Minibinder design against a SiaC family protein

The target is a SiaC family regulatory phosphoprotein domain-containing protein from Cytophagales.

Target sequence: MKSIFIKQTNKSPEVNFNYDTGELKITGNSLVQNSYEFYTPLLEWIDDYVRAPKAKNTKVYIKVVYFTTDASGFFIKILKRLEQLAMANHLVIIKWYYEEGDVDMRETISMFKSLVPQLNLEPIVVKEVF

Starting binder: SVEEMMRLVEELLEAMRSENPDRKEVERLMARIKNAFRDERYERYEYRRRRRRRYGEEDEAEYRRMFSLFLYALVPYALFEAANDQ

In silico complex, binder last:
Amino acid sequence: MKSIFIKQTNKSPEVNFNYDTGELKITGNSLVQNSYEFYTPLLEWIDDYVRAPKAKNTKVYIKVVYFTTDASGFFIKILKRLEQLAMANHLVIIKWYYEEGDVDMRETISMFKSLVPQLNLEPIVVKEVF
Amino acid sequence: SVEEMMRLVEELLEAMRSENPDRKEVERLMARIKNAFRDERYERYEYRRRRRRRYGEEDEAEYRRMFSLFLYALVPYALFEAANDQ
């Protein structure tokens, strides 16, 4: 299967899902009007990846300071798929970066982490995400 | 208002807990919750980056309560959607 690369815009994050290395990156803000159109192909890619990963380890890096309400559901769905992969004895590490003082994102990550207890989801506090 | 948001969240949770949930009603309730929550997260991010020049005081207590209620609806709704997609 092929890797996905989507170039960052003012309204959408950069997406770099590398099938060969198992490194999955989402960087930027999600302000897209149609989250279904943007994220459905990514969720489908994740479904294919978790069914037959090439890499032995999966490392995910999330650098987002804002995403719309509709996008939240897609992030949750992606995390649930990655949790299933982790439960199948595949090493999955997710680093979700958030800014010190960003109470909204901290609470959001904490809530998402509680939904995927078998997943190694690491909140990483930094001074600036970008 | 916070009282109105609490009522909408309770209605949403009840609709999703029904033995045969009406998906149109669930979607309509979630849309009302999204509209009732004035999403200020992006503005708050930008203010934080630029606050050294200007700081506007918001009703933080009310915002925190509204955001917590919003998350309280969002999580079960996302699980409800995930269950129906499988």
């Amino acid at each position: 299967m092929k890797s996905i690369f989507i170039k960052q815009t003012n309204k959408s994050p950069e997406v770099n899902f590398n099938y060969d290395t198992g490194e999955l990156k989402i960087t930027g803000n999600s302000l897209v009007q149609n989250s279904y159109e943007f994220y459905t192909p990514l969720l489908e890619w994740i479904d294919d990846y978790v069914r037959a990963p090439k890499a032995k380890n999966t490392k995910v890096y999330i650098k987002v300071v804002y995403f719309t309400t509709d996008a939240s559901g897609f992030f949750i769905k992606i995390l649930k798929r990655l949790e299933q992969l982790a439960m199948a004895n595949h090493l999955v590490i997710i680093k979700w970066y958030y800014e010190e003082g960003d109470v909204d994102m901290r609470e959001t990550i904490s809530m998402f982490k509680s939904l995927v207890p078998q997943l190694n989801l690491e909140p990483i506090v930094v001074k600036e995400v970008f | 208002s916070v009282e109105e948001m609490m009522r909408l969240v309770e209605e949403l949770l009840e609709a999703m807990r029904s033995e045969n949930p009406d998906r149109k009603e669930v979607e309509r309730l979630m849309a009302r919750i999204k509209n009732a929550f004035r999403d200020e997260r992006y503005e708050r991010y930008e203010y934080r980056r630029r606050r050294r020049r200007r700081y506007g005081e918001e009703d933080e207590a009310e915002y925190r309560r509204m955001f917590s209620l919003f998350l309280y609806a969002l999580v079960p709704y996302a699980l409800f959607e995930a269950a129906n997609d499988q």

All structures here are models, and every statement about binding rests on computation rather than experiment.

Design 1. R41F replaced an arginine in the binder's second helix that lay against target Y66 and D104 and hydrogen-bonded to the backbone of target F67. The change was predicted to impair binding and was dropped. The binder could no longer be placed reliably, perhaps because phenylalanine cannot donate that hydrogen bond.

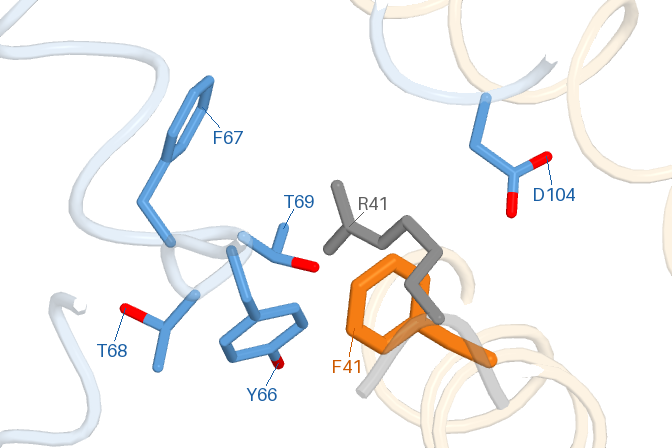
R41F overlaid on the earlier pose, with the old side chain gray, the new one orange, and target Y66, F67, T68, T69 and D104 blue. Each close-up shows one of several predicted models, with close polar atoms joined by dashes; some don't hold up in repeat predictions, and the text doesn't count them.

Design 2. D39L/Y63R altered two hydrogen-bonding residues: D39 in helix 2 met target Y66, and Y63 in helix 3 met target D104. The pair was expected to reduce affinity, so the starting binder remained the working design. With no dependable model of the complex, neither change could be singled out.

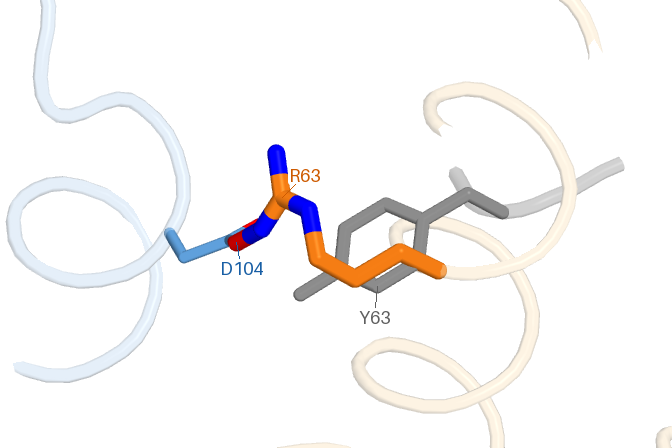
Y63R beside target D104.

Design 3. M30F/E46L changed two helix 2 residues that had no consistent contact with the target. Together they were predicted to improve binding, and both were kept. Neither new side chain touched the target consistently either, so the contacts did not explain the gain.

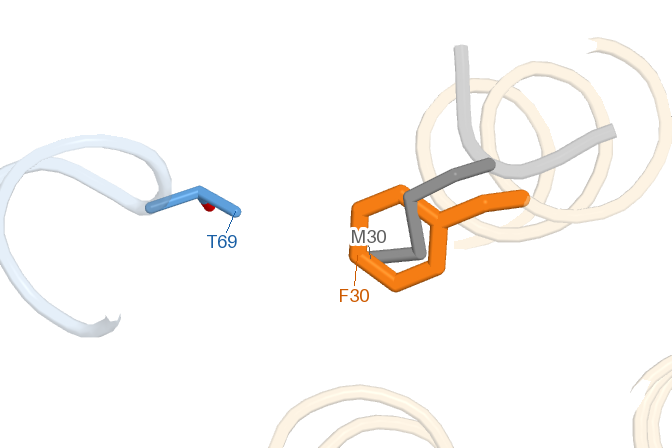
M30F with target T69.

Design 4. K34S shortened a helix 2 lysine that rested against target T69 and formed a salt bridge with target D70. This was expected to enhance affinity and joined the working design. S34 still touched T69, now with a backbone hydrogen bond, and the binder shifted. Binder R44 gained a salt bridge to target D104, while binder Y45 left target E99 and reached N29 and Y66. Binder D39 lost its hydrogen bond to Y66, and R41 its contact with D104. The small serine may have let the helix settle better, outweighing the lost lysine charge.

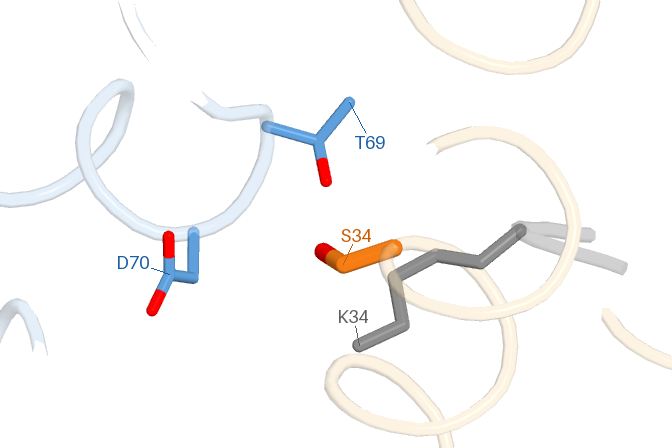
K34S with target T69 and D70.

Design 5. E27D trimmed a helix 2 glutamate that made no lasting target contact. Predicted binding was essentially unchanged, and the change was not kept. The aspartate preserved the charge and likewise stayed clear of the target.

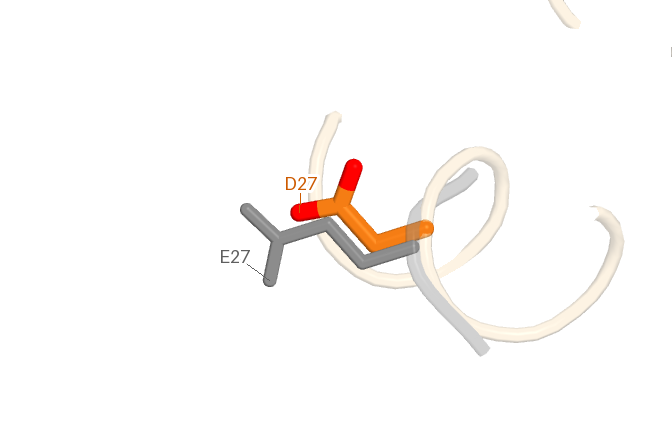
E27D, with no target residue near enough to show.

Design 6. F70H/E81R involved helix 3, where F70 lay against target T69 and S72 and E81 formed a salt bridge with target K77. A large drop in affinity was expected, and the pair was discarded. H70 hydrogen-bonded to T69 but lost S72, and R81 put a positive charge beside K77. The bonds from binder S34 to T69 and binder R44 to D104 also disappeared. Charge repulsion and poorer packing were both plausible causes, but were not tested separately.

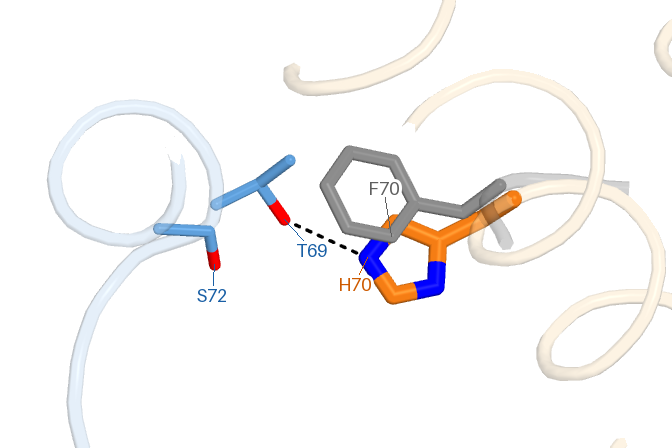
F70H with target T69 and S72.

Design 7. F67V shrank a helix 3 ring that sat against target D104 and E107. It was predicted to impair binding severely and was rejected. Valine only grazed those residues, and binder R44 lost its salt bridge to D104. The ring had probably filled space along the target helix that a short, branched side chain could not.

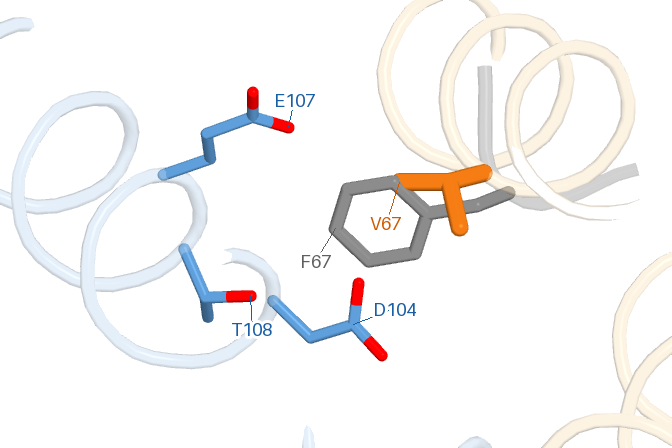
F67V with target D104, E107 and T108.

Design 8. A78Y/D85W put large aromatics toward the end of helix 3, where A78 touched target I76 and D85 paired with target R81. Affinity was expected to fall sharply, and neither change was retained. Y78 touched target I76 and K80, while W85 found no steady partner. The lost salt bridge or crowding at position 78 could have been responsible.

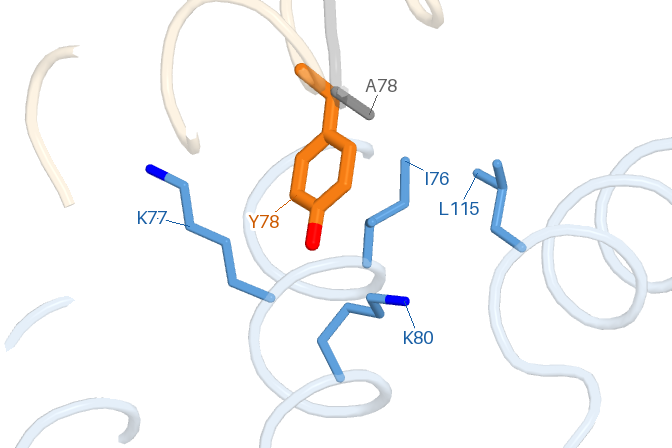
A78Y with target I76, K77, K80 and L115.

Design 9. R44Y replaced the helix 2 arginine that formed a salt bridge with target D104. The change was predicted to improve binding and was carried forward. Y44 hardly reached D104. Binder R48 traded its salt bridge with target D102 for a hydrogen bond to the backbone of target G101, and binder R64 lost its pairing with target E107. The contacts offered no clear explanation, though D104 still had binder Y63 and R64 as partners, which may have made R44 dispensable.

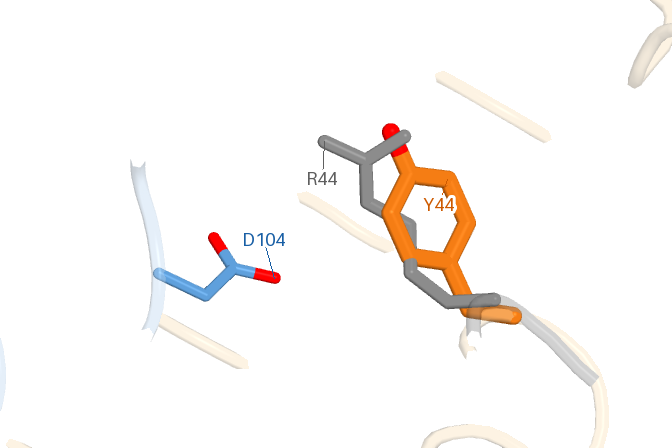
R44Y beside target D104.

Design 10. F67Y/L79I added a hydroxyl to the binder ring lying against target D104 and E107, and swapped the leucine touching target L115 for its isomer. The combination was expected to reduce affinity, leaving the working design as it was. Y67 hydrogen-bonded to target T108 and the D104 backbone but lost E107, and I79 scarcely reached L115. The new hydrogen bonds apparently did not make up for lost packing, although the cost could not be assigned to either change.

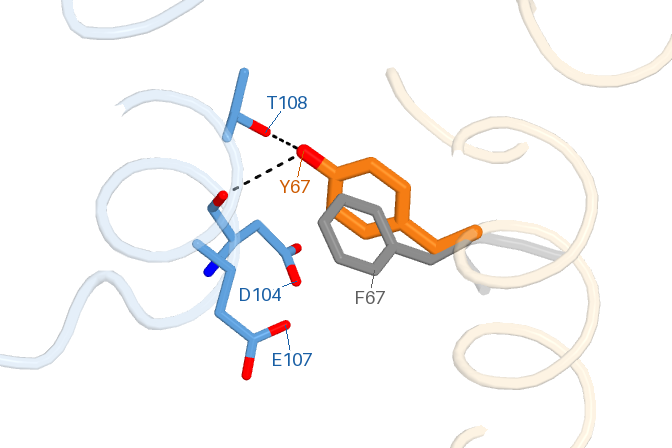
F67Y with target D104, E107 and T108.

Design 11. F37S removed a helix 2 ring that leaned against target T69. Predicted binding was greatly impaired, and the serine was not adopted. The model no longer settled on a trustworthy arrangement of the two proteins. The ring may have both covered T69 and supported the binder's own helical packing.

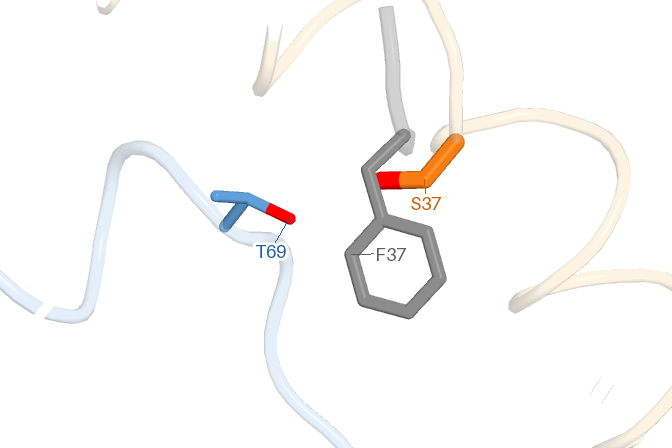
F37S beside target T69.

Design 12. V75A made a smaller residue of the helix 3 valine touching target M111. Enhanced affinity was expected, and the alanine entered the working design. A75 kept the M111 contact, and binder L71 gained one with target E107. Less bulk may have let the helices fit more closely, and alanine also favors a helix more than valine does.

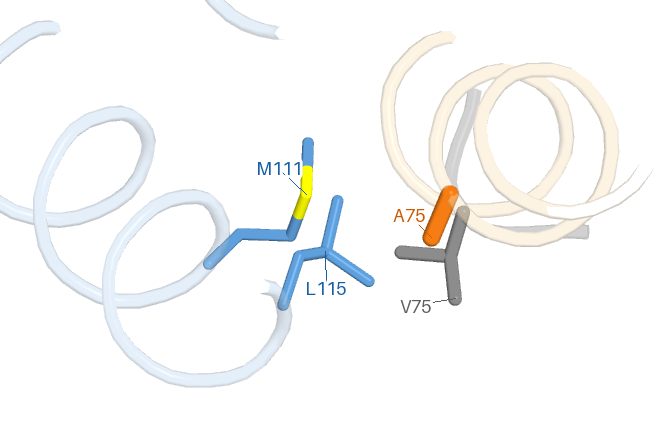
V75A with target M111 and L115.

Design 13. Y45H/L74I changed one residue in each contacting helix. Y45 hydrogen-bonded to target N29 and lay against V65 and Y66, while L74 spanned target S72, I76 and M111. The pair was predicted to impair binding and was set aside. H45 kept V65 and Y66 but lost N29, and I74 retained only M111. Binder S34 also lost its hydrogen bond to target T69, and binder R38 its contacts with target V32 and T68. Either change could have disturbed the fit.

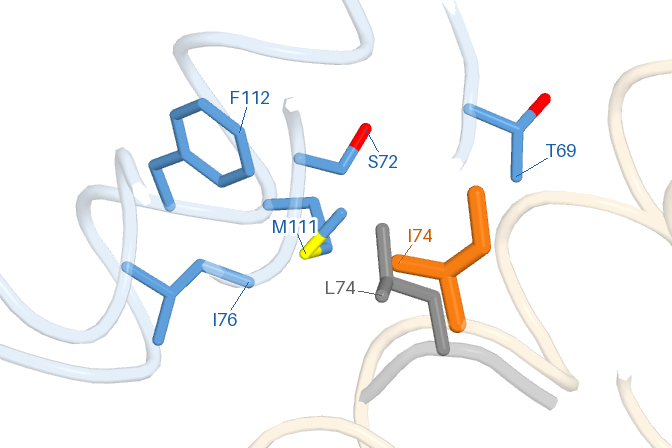
L74I with target T69, S72, I76, M111 and F112.

Design 14. Y45H was then made alone, again replacing the tyrosine that met target N29, V65 and Y66. Expected affinity stayed about the same, and the working design kept its tyrosine. Histidine still lay against V65 and Y66, and binder R48 gained a salt bridge to target E99, so the N29 hydrogen bond seemed dispensable. This pointed to L74I as the likely liability in design 13, perhaps because isoleucine branches too near the backbone to cover the same patch.

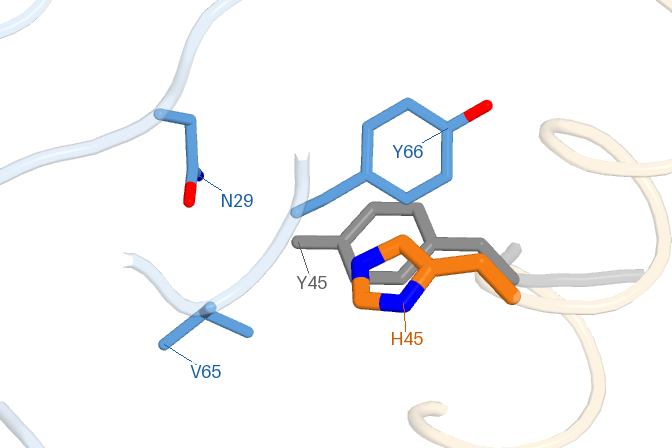
Y45H with target N29, V65 and Y66.

Design 15. Y63H/Y77I replaced two helix 3 tyrosines. Y63 touched and hydrogen-bonded to target D104, whereas Y77 had no regular target contact. These changes were predicted to impair binding and were not kept. H63 preserved both interactions with D104 and I77 made no steady contact, but binder F67 lost touch with target E107. A subtle shift in helix 3 was possible, with neither change isolated as the cause.

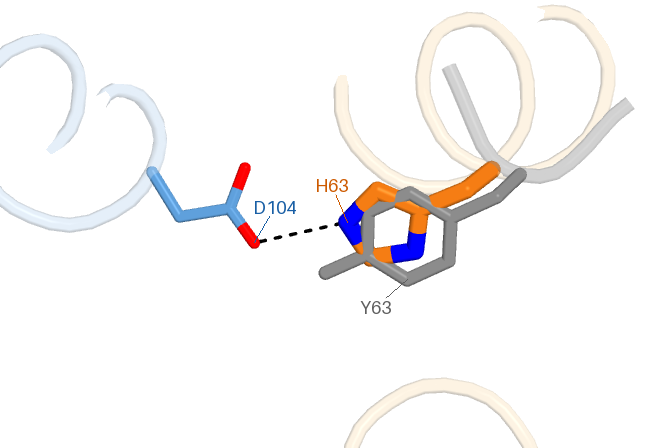
Y63H beside target D104.

Design 16. R17E reversed the charge of a helix 1 residue with no persistent target contact. It made no appreciable difference to predicted binding and was left out. The glutamate also made no contact, as expected for a position away from the interface.

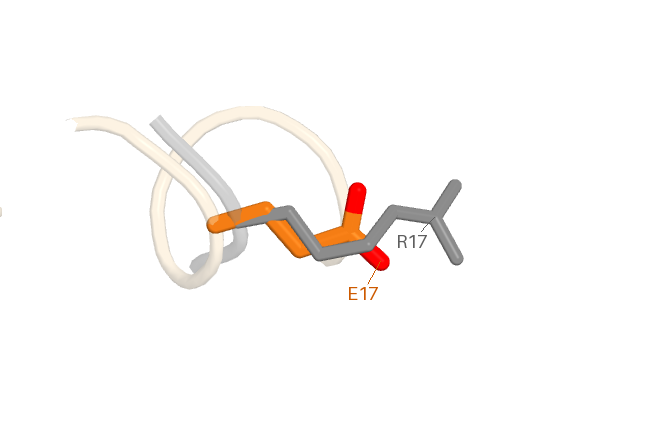
R17E, with no target residue within drawing range.

The best design overall was design 12, which carried M30F/K34S/R44Y/E46L/V75A. It was predicted to bind far better than the starting binder, and its interface was modelled with confidence.

Final binder: SVEEMMRLVEELLEAMRSENPDRKEVERLFARISNAFRDERYEYYLYRRRRRRRYGEEDEAEYRRMFSLFLYALAPYALFEAANDQ

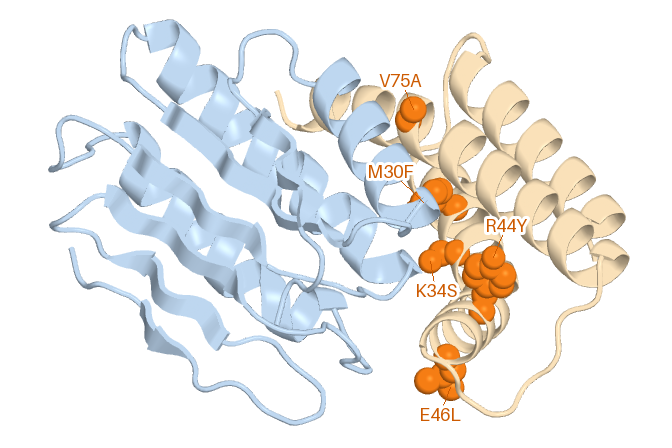
The final complex, with the target pale blue, the binder pale orange and the side chains that differ from the start as orange spheres.

For this target, the predictions favored a two-helix face of aromatic and aliphatic side chains, supported by polar contacts. On helix 2, they favored a small serine at 34 and phenylalanine at 37 beside target T69, and arginine at 41 to reach the backbone of target F67. Tyrosine was preferred to arginine at 44, and either tyrosine or histidine suited 45, against target V65 and Y66. Binder R38, Y42 and R49 also met target D70, Y66 and E99, respectively, but were never varied.

On helix 3, the predictions favored phenylalanine at 67 against target D104 and E107, leucine at 74 across target S72, I76 and M111, and alanine at 75 beside M111. Evidence for keeping binder Y63, F70, A78, L79, and the acidic E81 and D85 near target K77 and R81 came only from paired changes. The clearest things to avoid were shrinking the rings at 37 and 67 and replacing the arginine at 41 with phenylalanine. More tentatively, the predictions disfavored isoleucine at 74, bulk at 78 and positive charge facing target K77.